User: The target is a bacterial HEAT repeat domain-containing protein.

Target sequence: MRRAVTEGLRIWTSRDYFKQHPEIAVQLLSKLNDDESEYVRKSVGNALKDISKKHEKLVINELEQWDLSKKTINQVYKYAMKYIQKKGGHAL

Starting antibody Fv, numbered sequentially along each chain: VH: QVQLVQSGAEVKKPGASVKVSCKAFGYTFTGPSMHWVRQAPGQGLEWVGWIAPYDGITRYAQKFQGRVTMTRDTSISTAYMELSRLRSDDTAVYYCARLNIELGPAAFAYWGQGTMVTVSS VL: DIQMTQSPSSVSASVGDRVTIACQASQSIGNNLNWYQQRPGKAPQLLIYKASTLASGVPSRFSGSGSGTDFTLTINSLQPEDFATYYCQQYYLSDRTFGGGTKLEIK

Backbone model:
Amino acid sequence: MRRAVTEGLRIWTSRDYFKQHPEIAVQLLSKLNDDESEYVRKSVGNALKDISKKHEKLVINELEQWDLSKKTINQVYKYAMKYIQKKGGHAL
Amino acid sequence: QVQLVQSGAEVKKPGASVKVSCKAFGYTFTGPSMHWVRQAPGQGLEWVGWIAPYDGITRYAQKFQGRVTMTRDTSISTAYMELSRLRSDDTAVYYCARLNIELGPAAFAYWGQGTMVTVSS
Amino acid sequence: DIQMTQSPSSVSASVGDRVTIACQASQSIGNNLNWYQQRPGKAPQLLIYKASTLASGVPSRFSGSGSGTDFTLTINSLQPEDFATYYCQQYYLSDRTFGGGTKLEIK
């Protein structure tokens, strides 16, 4: 699963089927938001950030479902939100 | 045990504002998001919006944009929903609700008892 | 916006009956559907999440099925305490939306 997610992140940038089905990508990435590997968590967070550039509502609707009191999940959330928060005081 | 306790009923005039509170017990308040749902008398459920207590990020249903503000005070584990420029059709019971994050996040497993807001001339 | 259509709007049935309530989404939502029970004057209570998974403490006479656009809540052997209004709710992609509700009246 972890290798598939990492390879999926590479495939995401180069293959149209995840671009056509961003909801599937978000669902797969979300299953790894508490992975024991910091490398996996950073990859997941950055992938969600990239998806949020064109699919902000989809990503936010997923993130609102997360338990942010858990440090590992919180780390992924911070990566995932970087683009949305970079837009500044625009309402989410 | 997770418990959400809301402030008491309010009677308001059109044009006024109301601020409903929701105090959380039995869990880490900053973990899961807090949602607000309303129900006009004899009507169905209507989602108003949510707040992430961790960082205060909010999202509102389009219908309420510009009139609703959701805030929280993490020191007392309390979420707030303020609705301004009240109209008679804002008369409803307002619920806070929390997701069930333990079994997979998606469903409102925990609800407050509701706060009746009556807007009348 | 994903619109949720519930049918019937009301149903009258006897204790012991099997009741089926339908919910249809305006587009595919996978299994991202919840069912709530609301008794008069009370807050809604979660019955079923992910279309078919019973919430903790919910009697086994309740079941949910479906995926995509068509979903069903079934109550087997209806009991007096099942008198309530039932709502479906989607949580796919966008703002959350509820169906219009189905009022179950027990004779």
């Amino acid at each position: 699963m972890r290798r598939a997610v990492t390879e999926g992140l590479r495939i995401w940038t180069s293959r149209d089927y995840f671009k056509q089905h961003p909801e599937i990508a978000v669902q797969l990435l979300s299953k790894l938001n508490d992975d024991e590997s910091e490398y996996v968590r950073k990859s997941v967070g950055n992938a969600l950030k990239d998806i949020s550039k064109k699919h902000e509502k989809l990503v936010i609707n997923e993130l609102e479902q997360w338990d942010l009191s858990k440090k590992t999940i919180n780390q992924v959330y911070k990566y995932a939100m970087k683009y949305i928060q970079k837009k500044g005081g625009h309402a989410l | 045990q997770v418990q959400l306790v809301q402030s008491g009923a309010e009677v308001k005039k059109p044009g006024a504002s109301v601020k409903v509170s929701c105090k959380a017990f039995g869990y880490t308040f900053t973990g899961p998001s807090m949602h607000w749902v309303r129900q006009a008398p004899g009507q169905g459920l209507e989602w108003v919006g949510w707040i992430a207590p961790y960082d205060g990020i909010t999202r509102y249903a389009q219908k309420f944009q510009g009139r609703v503000t959701m805030t929280r005070d993490t020191s007392i584990s309390t979420a707030y929903m303020e609705l301004s420029r009240l109209r008679s059709d804002d008369t409803a019971v307002y619920y806070c609700a929390r997701l069930n994050i333990e079994l997979g996040p998606a469903a409102f497993a925990y609800w407050g008892q509701g706060t009746m807001v009556t807007v009348s001339s | 916006d994903i619109q949720m259509t519930q049918s019937p709007s009301s149903v009258s049935a006897s204790v012991g009956d099997r009741v089926t309530i339908a919910c249809q989404a305006s587009q595919s939502i996978g299994n991202n559907l919840n069912w709530y029970q609301q008794r008069p004057g009370k807050a809604p209570q979660l019955l079923i999440y992910k279309a078919s998974t019973l919430a903790s403490g919910v009697p086994s006479r309740f079941s949910g099925s479906g995926s995509g656009t068509d979903f069903t809540l079934t109550i087997n052997s209806l009991q007096p305490e099942d008198f309530a209004t039932y709502y479906c709710q989607q949580y796919y992609l966008s703002d959350r939306t509820f169906g219009g509700g189905t009022k179950l009246e027990i004779k």

Expert: All structures and binding outcomes here are computed predictions, not measurements.

User: Heavy-chain Gly31 makes a backbone hydrogen bond with target Leu68, and heavy-chain Trp50 rests against target Ile60 and Glu64. Does changing glycine 31 to leucine and tryptophan 50 to histidine give a stronger binder?

Expert: No, it is predicted to be far weaker. No reliable pose emerges, and neither change can be blamed individually.

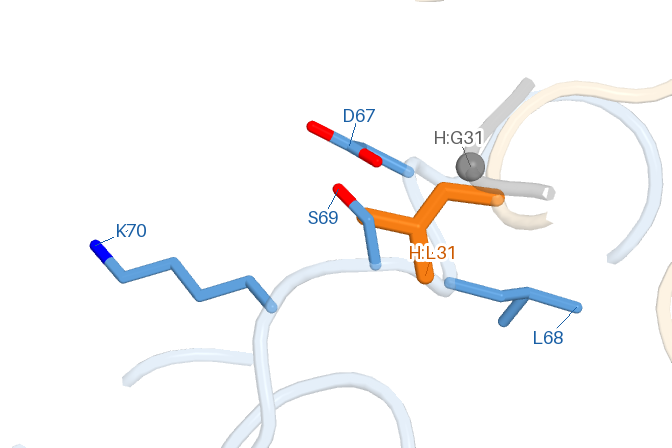
Heavy-chain glycine 31 (gray) to leucine (orange), overlaid on the earlier pose beside target Asp67 through Lys70 (blue). Here and below, any dashes link polar atoms that lie close in one sampled model; the discussion ignores those that don't recur across predictions.

User: With only heavy-chain glycine 31 to tryptophan, at that Leu68 contact, does the antibody attach better?

Expert: No, it is expected to attach far less well, with no settled pose. The close backbone approach probably leaves little room for bulk.

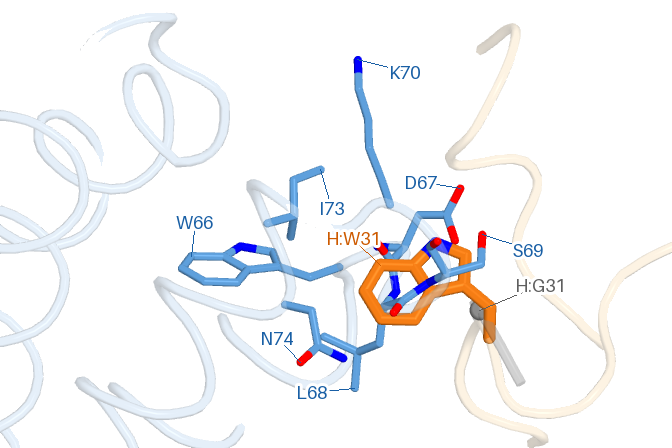
Heavy-chain glycine 31 to tryptophan, overlaid on the earlier pose near target Asp67, Leu68 and Ser69.

User: Heavy-chain Ile57 touches target Met81 and Leu92, while light-chain Tyr92 has no steady contact. Does changing isoleucine 57 to tyrosine and tyrosine 92 to histidine tighten the hold?

Expert: Seemingly not; the modelled grip loosens greatly. The pose is uncertain, and the two effects cannot be separated.

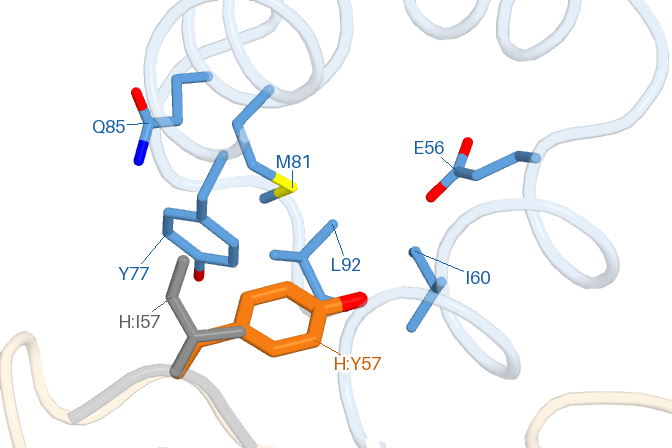
Heavy-chain isoleucine 57 to tyrosine, overlaid on the earlier pose near target Tyr77, Met81 and Leu92.

User: Light-chain Asp95 also lacks a steady contact. Judge aspartate 95 to arginine: does binding drop?

Expert: Yes, predicted binding drops sharply, leaving no dependable pose. The new positive charge may repel nearby target Lys57.

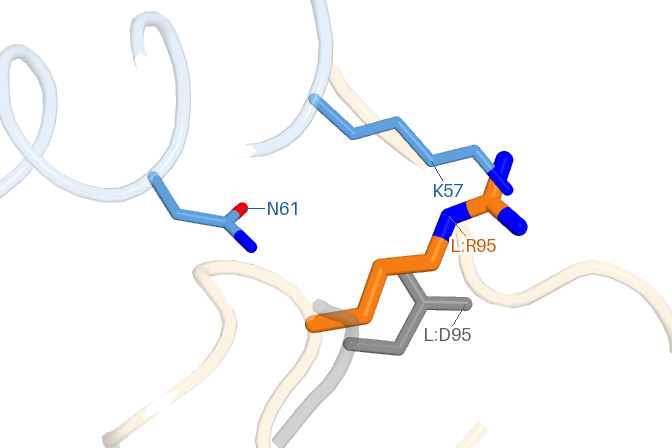
Light-chain aspartate 95 to arginine, overlaid on the earlier pose near target Lys57 and Asn61.

User: Does heavy-chain isoleucine 57 to glycine, beside target Met81 and Leu92, improve binding?

Expert: No, computed binding declines, and the placement is uncertain. Glycine probably gives up useful hydrophobic contact with Met81.

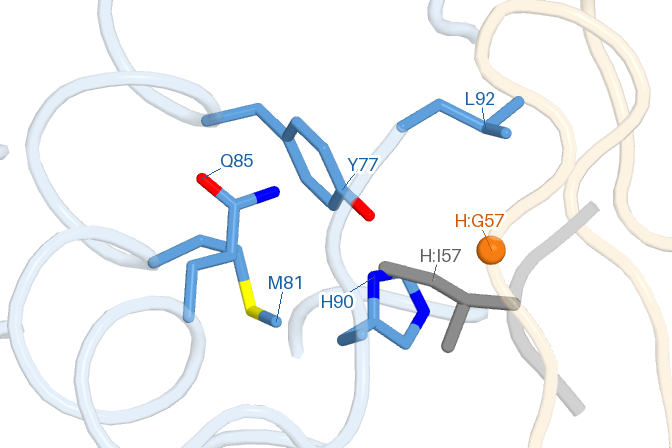
Heavy-chain isoleucine 57 to glycine, near target Met81, Gln85 and Leu92.

User: Heavy-chain Ser33 hydrogen-bonds to the backbone of target Glu64. Is serine 33 to lysine an upgrade or a downgrade when paired with light-chain aspartate 95 to serine, at that unengaged position?

Expert: A large predicted downgrade, without a trustworthy pose. Lysine may be crowded, or the aspartate's charge missed. The starting antibody remains the best design so far.

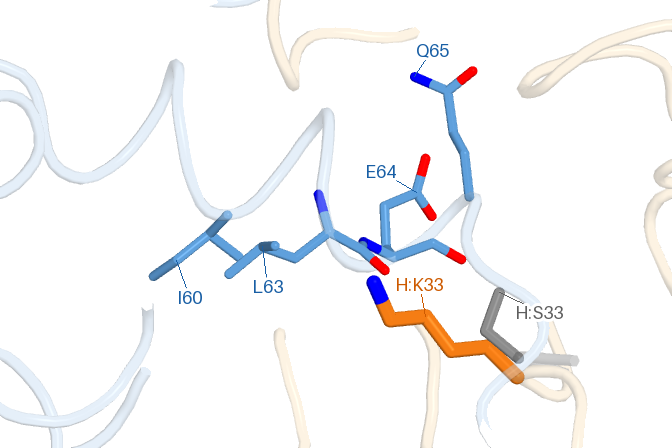
Heavy-chain serine 33 to lysine, overlaid on the earlier pose near target Ile60, Leu63 and Glu64.

User: Heavy-chain Pro105, in CDR-H3, lies against target Gln65. Is the proline 105 to glycine mutant a stronger binder?

Expert: Yes, it is predicted to be stronger, and the change is kept. Glycine makes no steady contact. A backbone hydrogen bond to target Asn61 shifts from light-chain Leu93 to light-chain Tyr91, and heavy-chain Ile57 leaves target Leu92. A more flexible loop may let the antibody settle better.

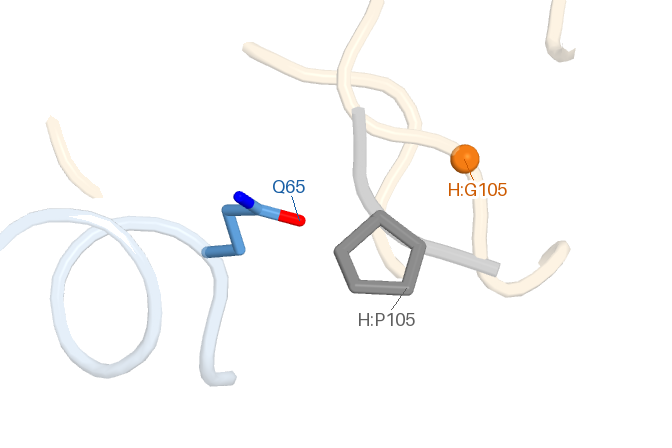
Heavy-chain proline 105 to glycine, beside target Gln65.

User: Heavy-chain Tyr54 touches target Leu68, Asn74 and Lys78, hydrogen-bonding to Asn74, while heavy-chain Ser33 still bonds to target Glu64. After serine 33 to phenylalanine and tyrosine 54 to asparagine, does the antibody attach better?

Expert: Yes, it is expected to attach far better, and both changes carry forward. Phe33 presses against target Glu64 and Leu68, while Asn54 retains the Leu68 contact and Asn74 bond. The new ring plausibly fills space that serine leaves empty, though neither change is tested alone.

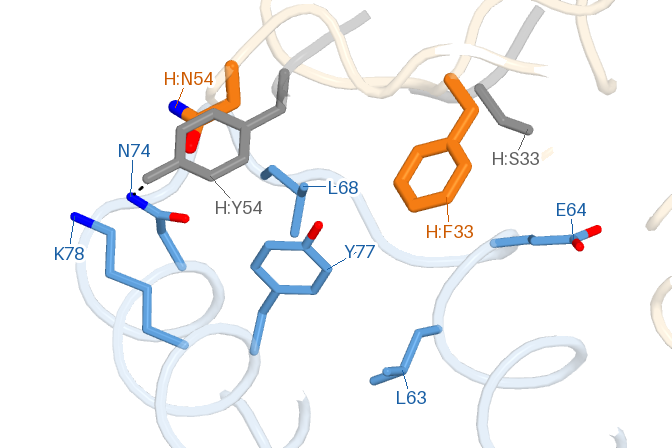
Heavy-chain serine 33 to phenylalanine and tyrosine 54 to asparagine, near target Glu64, Leu68 and Asn74.

User: Light-chain Tyr91 bonds through its backbone to target Asn61. Does the tyrosine 91 to alanine mutant hold on more tightly?

Expert: Seemingly not; its modelled grip stays similar, so it is set aside. The backbone bond survives, suggesting the ring is dispensable. Heavy-chain His35 replaces heavy-chain Trp50 in bonding to target Glu64.

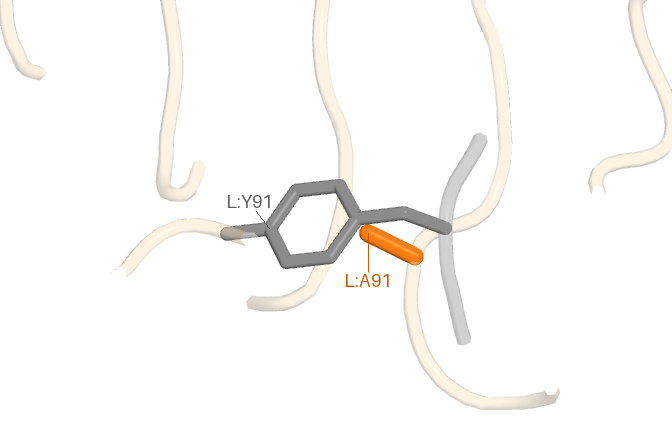
Light-chain tyrosine 91 to alanine, with no target residue close enough to draw.

User: Heavy-chain Phe33 touches target Glu64 and Leu68. Heavy-chain Arg59 forms a salt bridge with target Glu56, touches Ile60 and sits near the like-charged Lys57. Judge phenylalanine 33 to lysine with arginine 59 to aspartate: does binding drop?

Expert: Yes, predicted binding drops steeply, with no clear pose. Losing the ring's packing, the salt bridge or both could explain it.

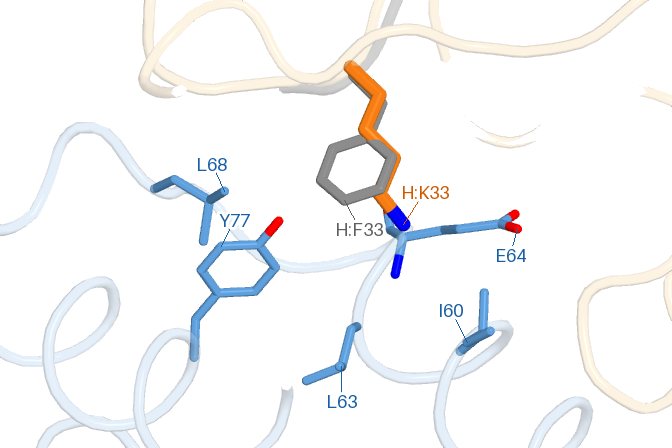
Heavy-chain phenylalanine 33 to lysine, overlaid on the earlier pose near target Glu64, Leu68 and Tyr77.

User: Heavy-chain Asp55 touches and hydrogen-bonds to target Tyr77. Does aspartate 55 to serine improve binding when combined with light-chain tyrosine 91 to alanine, at the target Asn61 contact?

Expert: No, computed binding is on a par, and neither is kept. Ser55 only grazes target Gln85, Ala91 and Leu92, while light-chain Ala91 retains its backbone bond. Heavy-chain Phe33 trades target Leu68 for Ile60, so gains and losses may cancel.

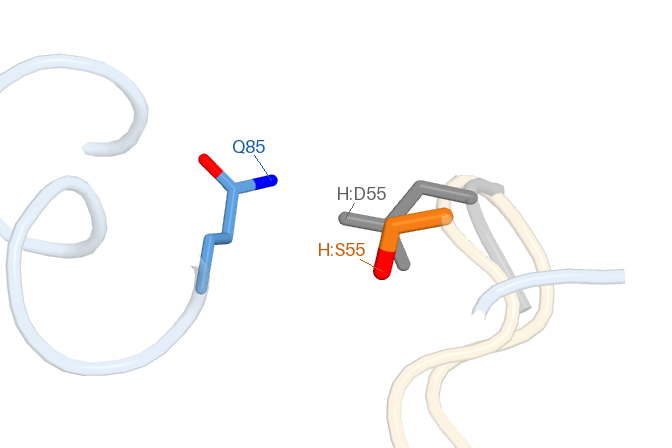
Heavy-chain aspartate 55 to serine near target Gln85, with the old binder overlaid on the new pose.

User: Heavy-chain Ile57 now rests on target Met81 and Gln85. Is isoleucine 57 to tryptophan an upgrade or a downgrade?

Expert: Neither; it is a predicted sideways move, so isoleucine stays. Tryptophan covers the same residues, suggesting that this site accepts extra hydrophobic bulk without rewarding it.

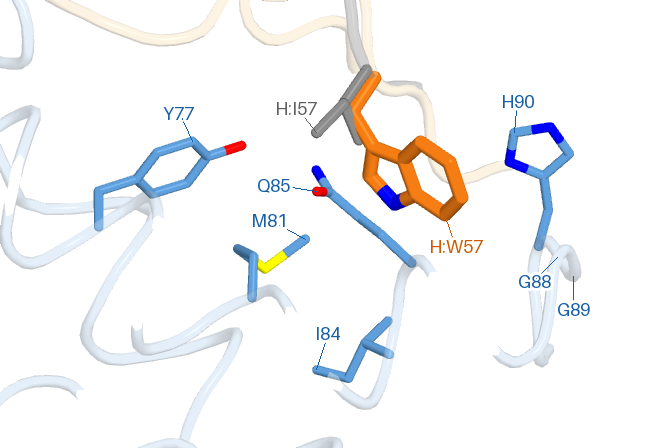
Heavy-chain isoleucine 57 to tryptophan, near target Met81, Ile84 and Gln85.

User: Heavy-chain Asn54 touches target Leu68 and hydrogen-bonds to Asn74. Is the asparagine 54 to arginine mutant stronger than the best design so far?

Expert: No, it is predicted to be weaker. Arginine bonds to the backbones of target Leu68 and Ser69 and touches Leu68 and Asn74. However, it loses the Asn74 hydrogen bond that both tyrosine and asparagine make, which may matter more.

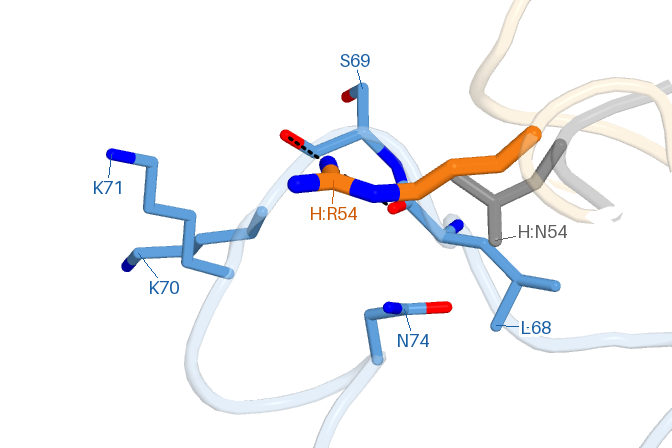
Heavy-chain asparagine 54 to arginine, near target Leu68, Ser69 and Asn74.

User: Heavy-chain Pro32 just brushes target Trp66, and light-chain Tyr91 has its backbone bond to target Asn61. After proline 32 to histidine and tyrosine 91 to alanine, does the antibody attach better?

Expert: Yes, it is expected to attach better, and both are kept. His32 only skims target Asp67, Ala91 keeps its bond, and heavy-chain Ala106 gains a backbone bond to target Gln65. Since the alanine alone makes little difference, histidine probably contributes, by itself or in combination. Its slight contact does not explain the gain.

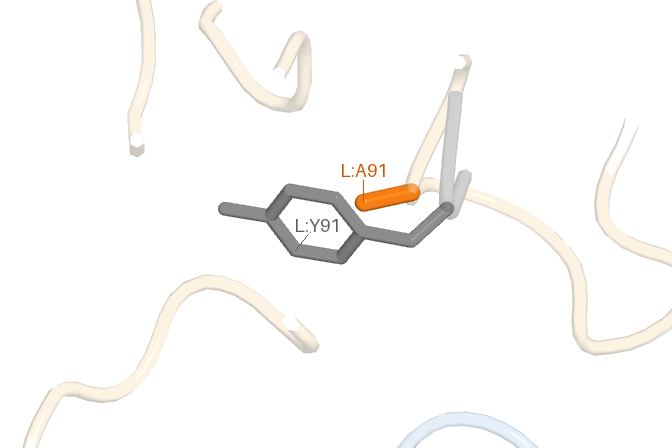
Light-chain tyrosine 91 to alanine, with no target residue near enough to show.

User: Light-chain Ser94 touches target Lys57, Ile60 and Asn61, bonding to the Lys57 backbone through both its backbone and its hydroxyl. Does serine 94 to histidine tighten the hold?

Expert: Seemingly not; the modelled grip stays similar, and serine remains. Histidine touches the same residues without those bonds, so its larger surface may compensate.

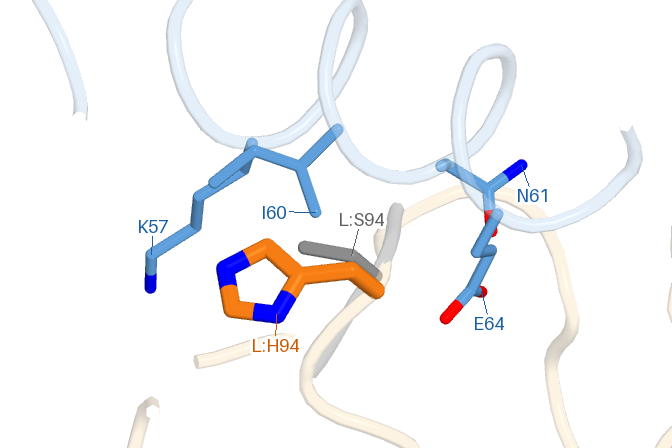
Light-chain serine 94 to histidine, near target Lys57, Ile60 and Asn61.

User: Heavy-chain Trp50 leans on target Ile60. Judge tryptophan 50 to phenylalanine: does binding drop?

Expert: No, predicted binding holds steady, and tryptophan stays. Phenylalanine also reaches Ile60, so a smaller aromatic ring seems sufficient.

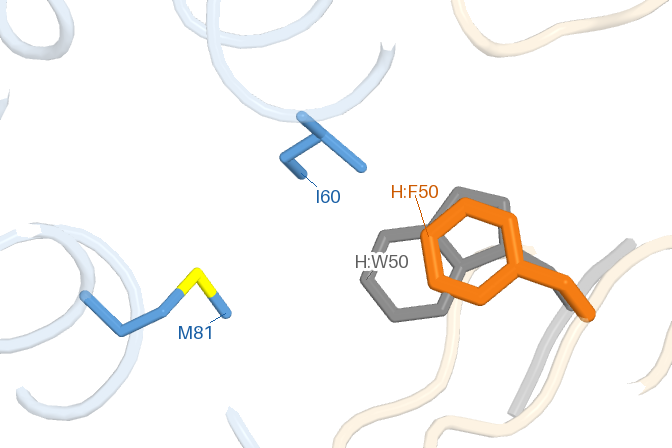
Heavy-chain tryptophan 50 to phenylalanine, near target Ile60 and Met81.

User: Which design ranks best overall?

Expert: The one combining heavy-chain His32, Phe33, Asn54 and Gly105 with light-chain Ala91. It is predicted to bind far better than the starting antibody, with a confidently modelled interface.

Its sequence is: VH: QVQLVQSGAEVKKPGASVKVSCKAFGYTFTGHFMHWVRQAPGQGLEWVGWIAPNDGITRYAQKFQGRVTMTRDTSISTAYMELSRLRSDDTAVYYCARLNIELGGAAFAYWGQGTMVTVSS VL: DIQMTQSPSSVSASVGDRVTIACQASQSIGNNLNWYQQRPGKAPQLLIYKASTLASGVPSRFSGSGSGTDFTLTINSLQPEDFATYYCQQAYLSDRTFGGGTKLEIK

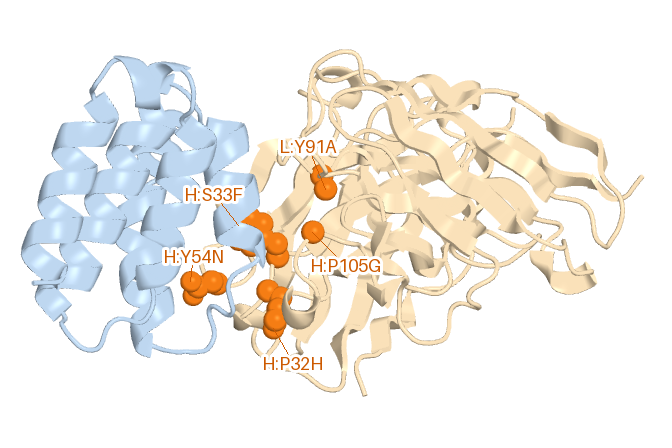
The whole complex, with the target pale blue, the antibody pale orange and side chains differing from the start as orange spheres.

User: What does this target want from a binder?

Expert: The predictions favor aromatic rings at heavy-chain 33 and 50 against the target surface around Ile60, with Phe33 also covering Glu64, Leu68 and Tyr77. They favor a hydrogen-bonding partner for target Asn74 at heavy-chain 54, a hydrophobic side chain at heavy-chain 57 against target Met81, and glycine at heavy-chain 31 and 105.

Complementary charges surround this packing: heavy-chain Arg59 meets target Glu56, light-chain Asp95 meets target Lys57, and light-chain Arg96 meets target Glu64. The light-chain CDR3 backbone holds target Asn61, so alanine suffices at light-chain 91.

The predictions argue against bulk at heavy-chain 31, glycine at heavy-chain 57, and arginine at heavy-chain 54 or light-chain 95. Lysine at heavy-chain 33 is also suspect, although it appears only alongside other changes.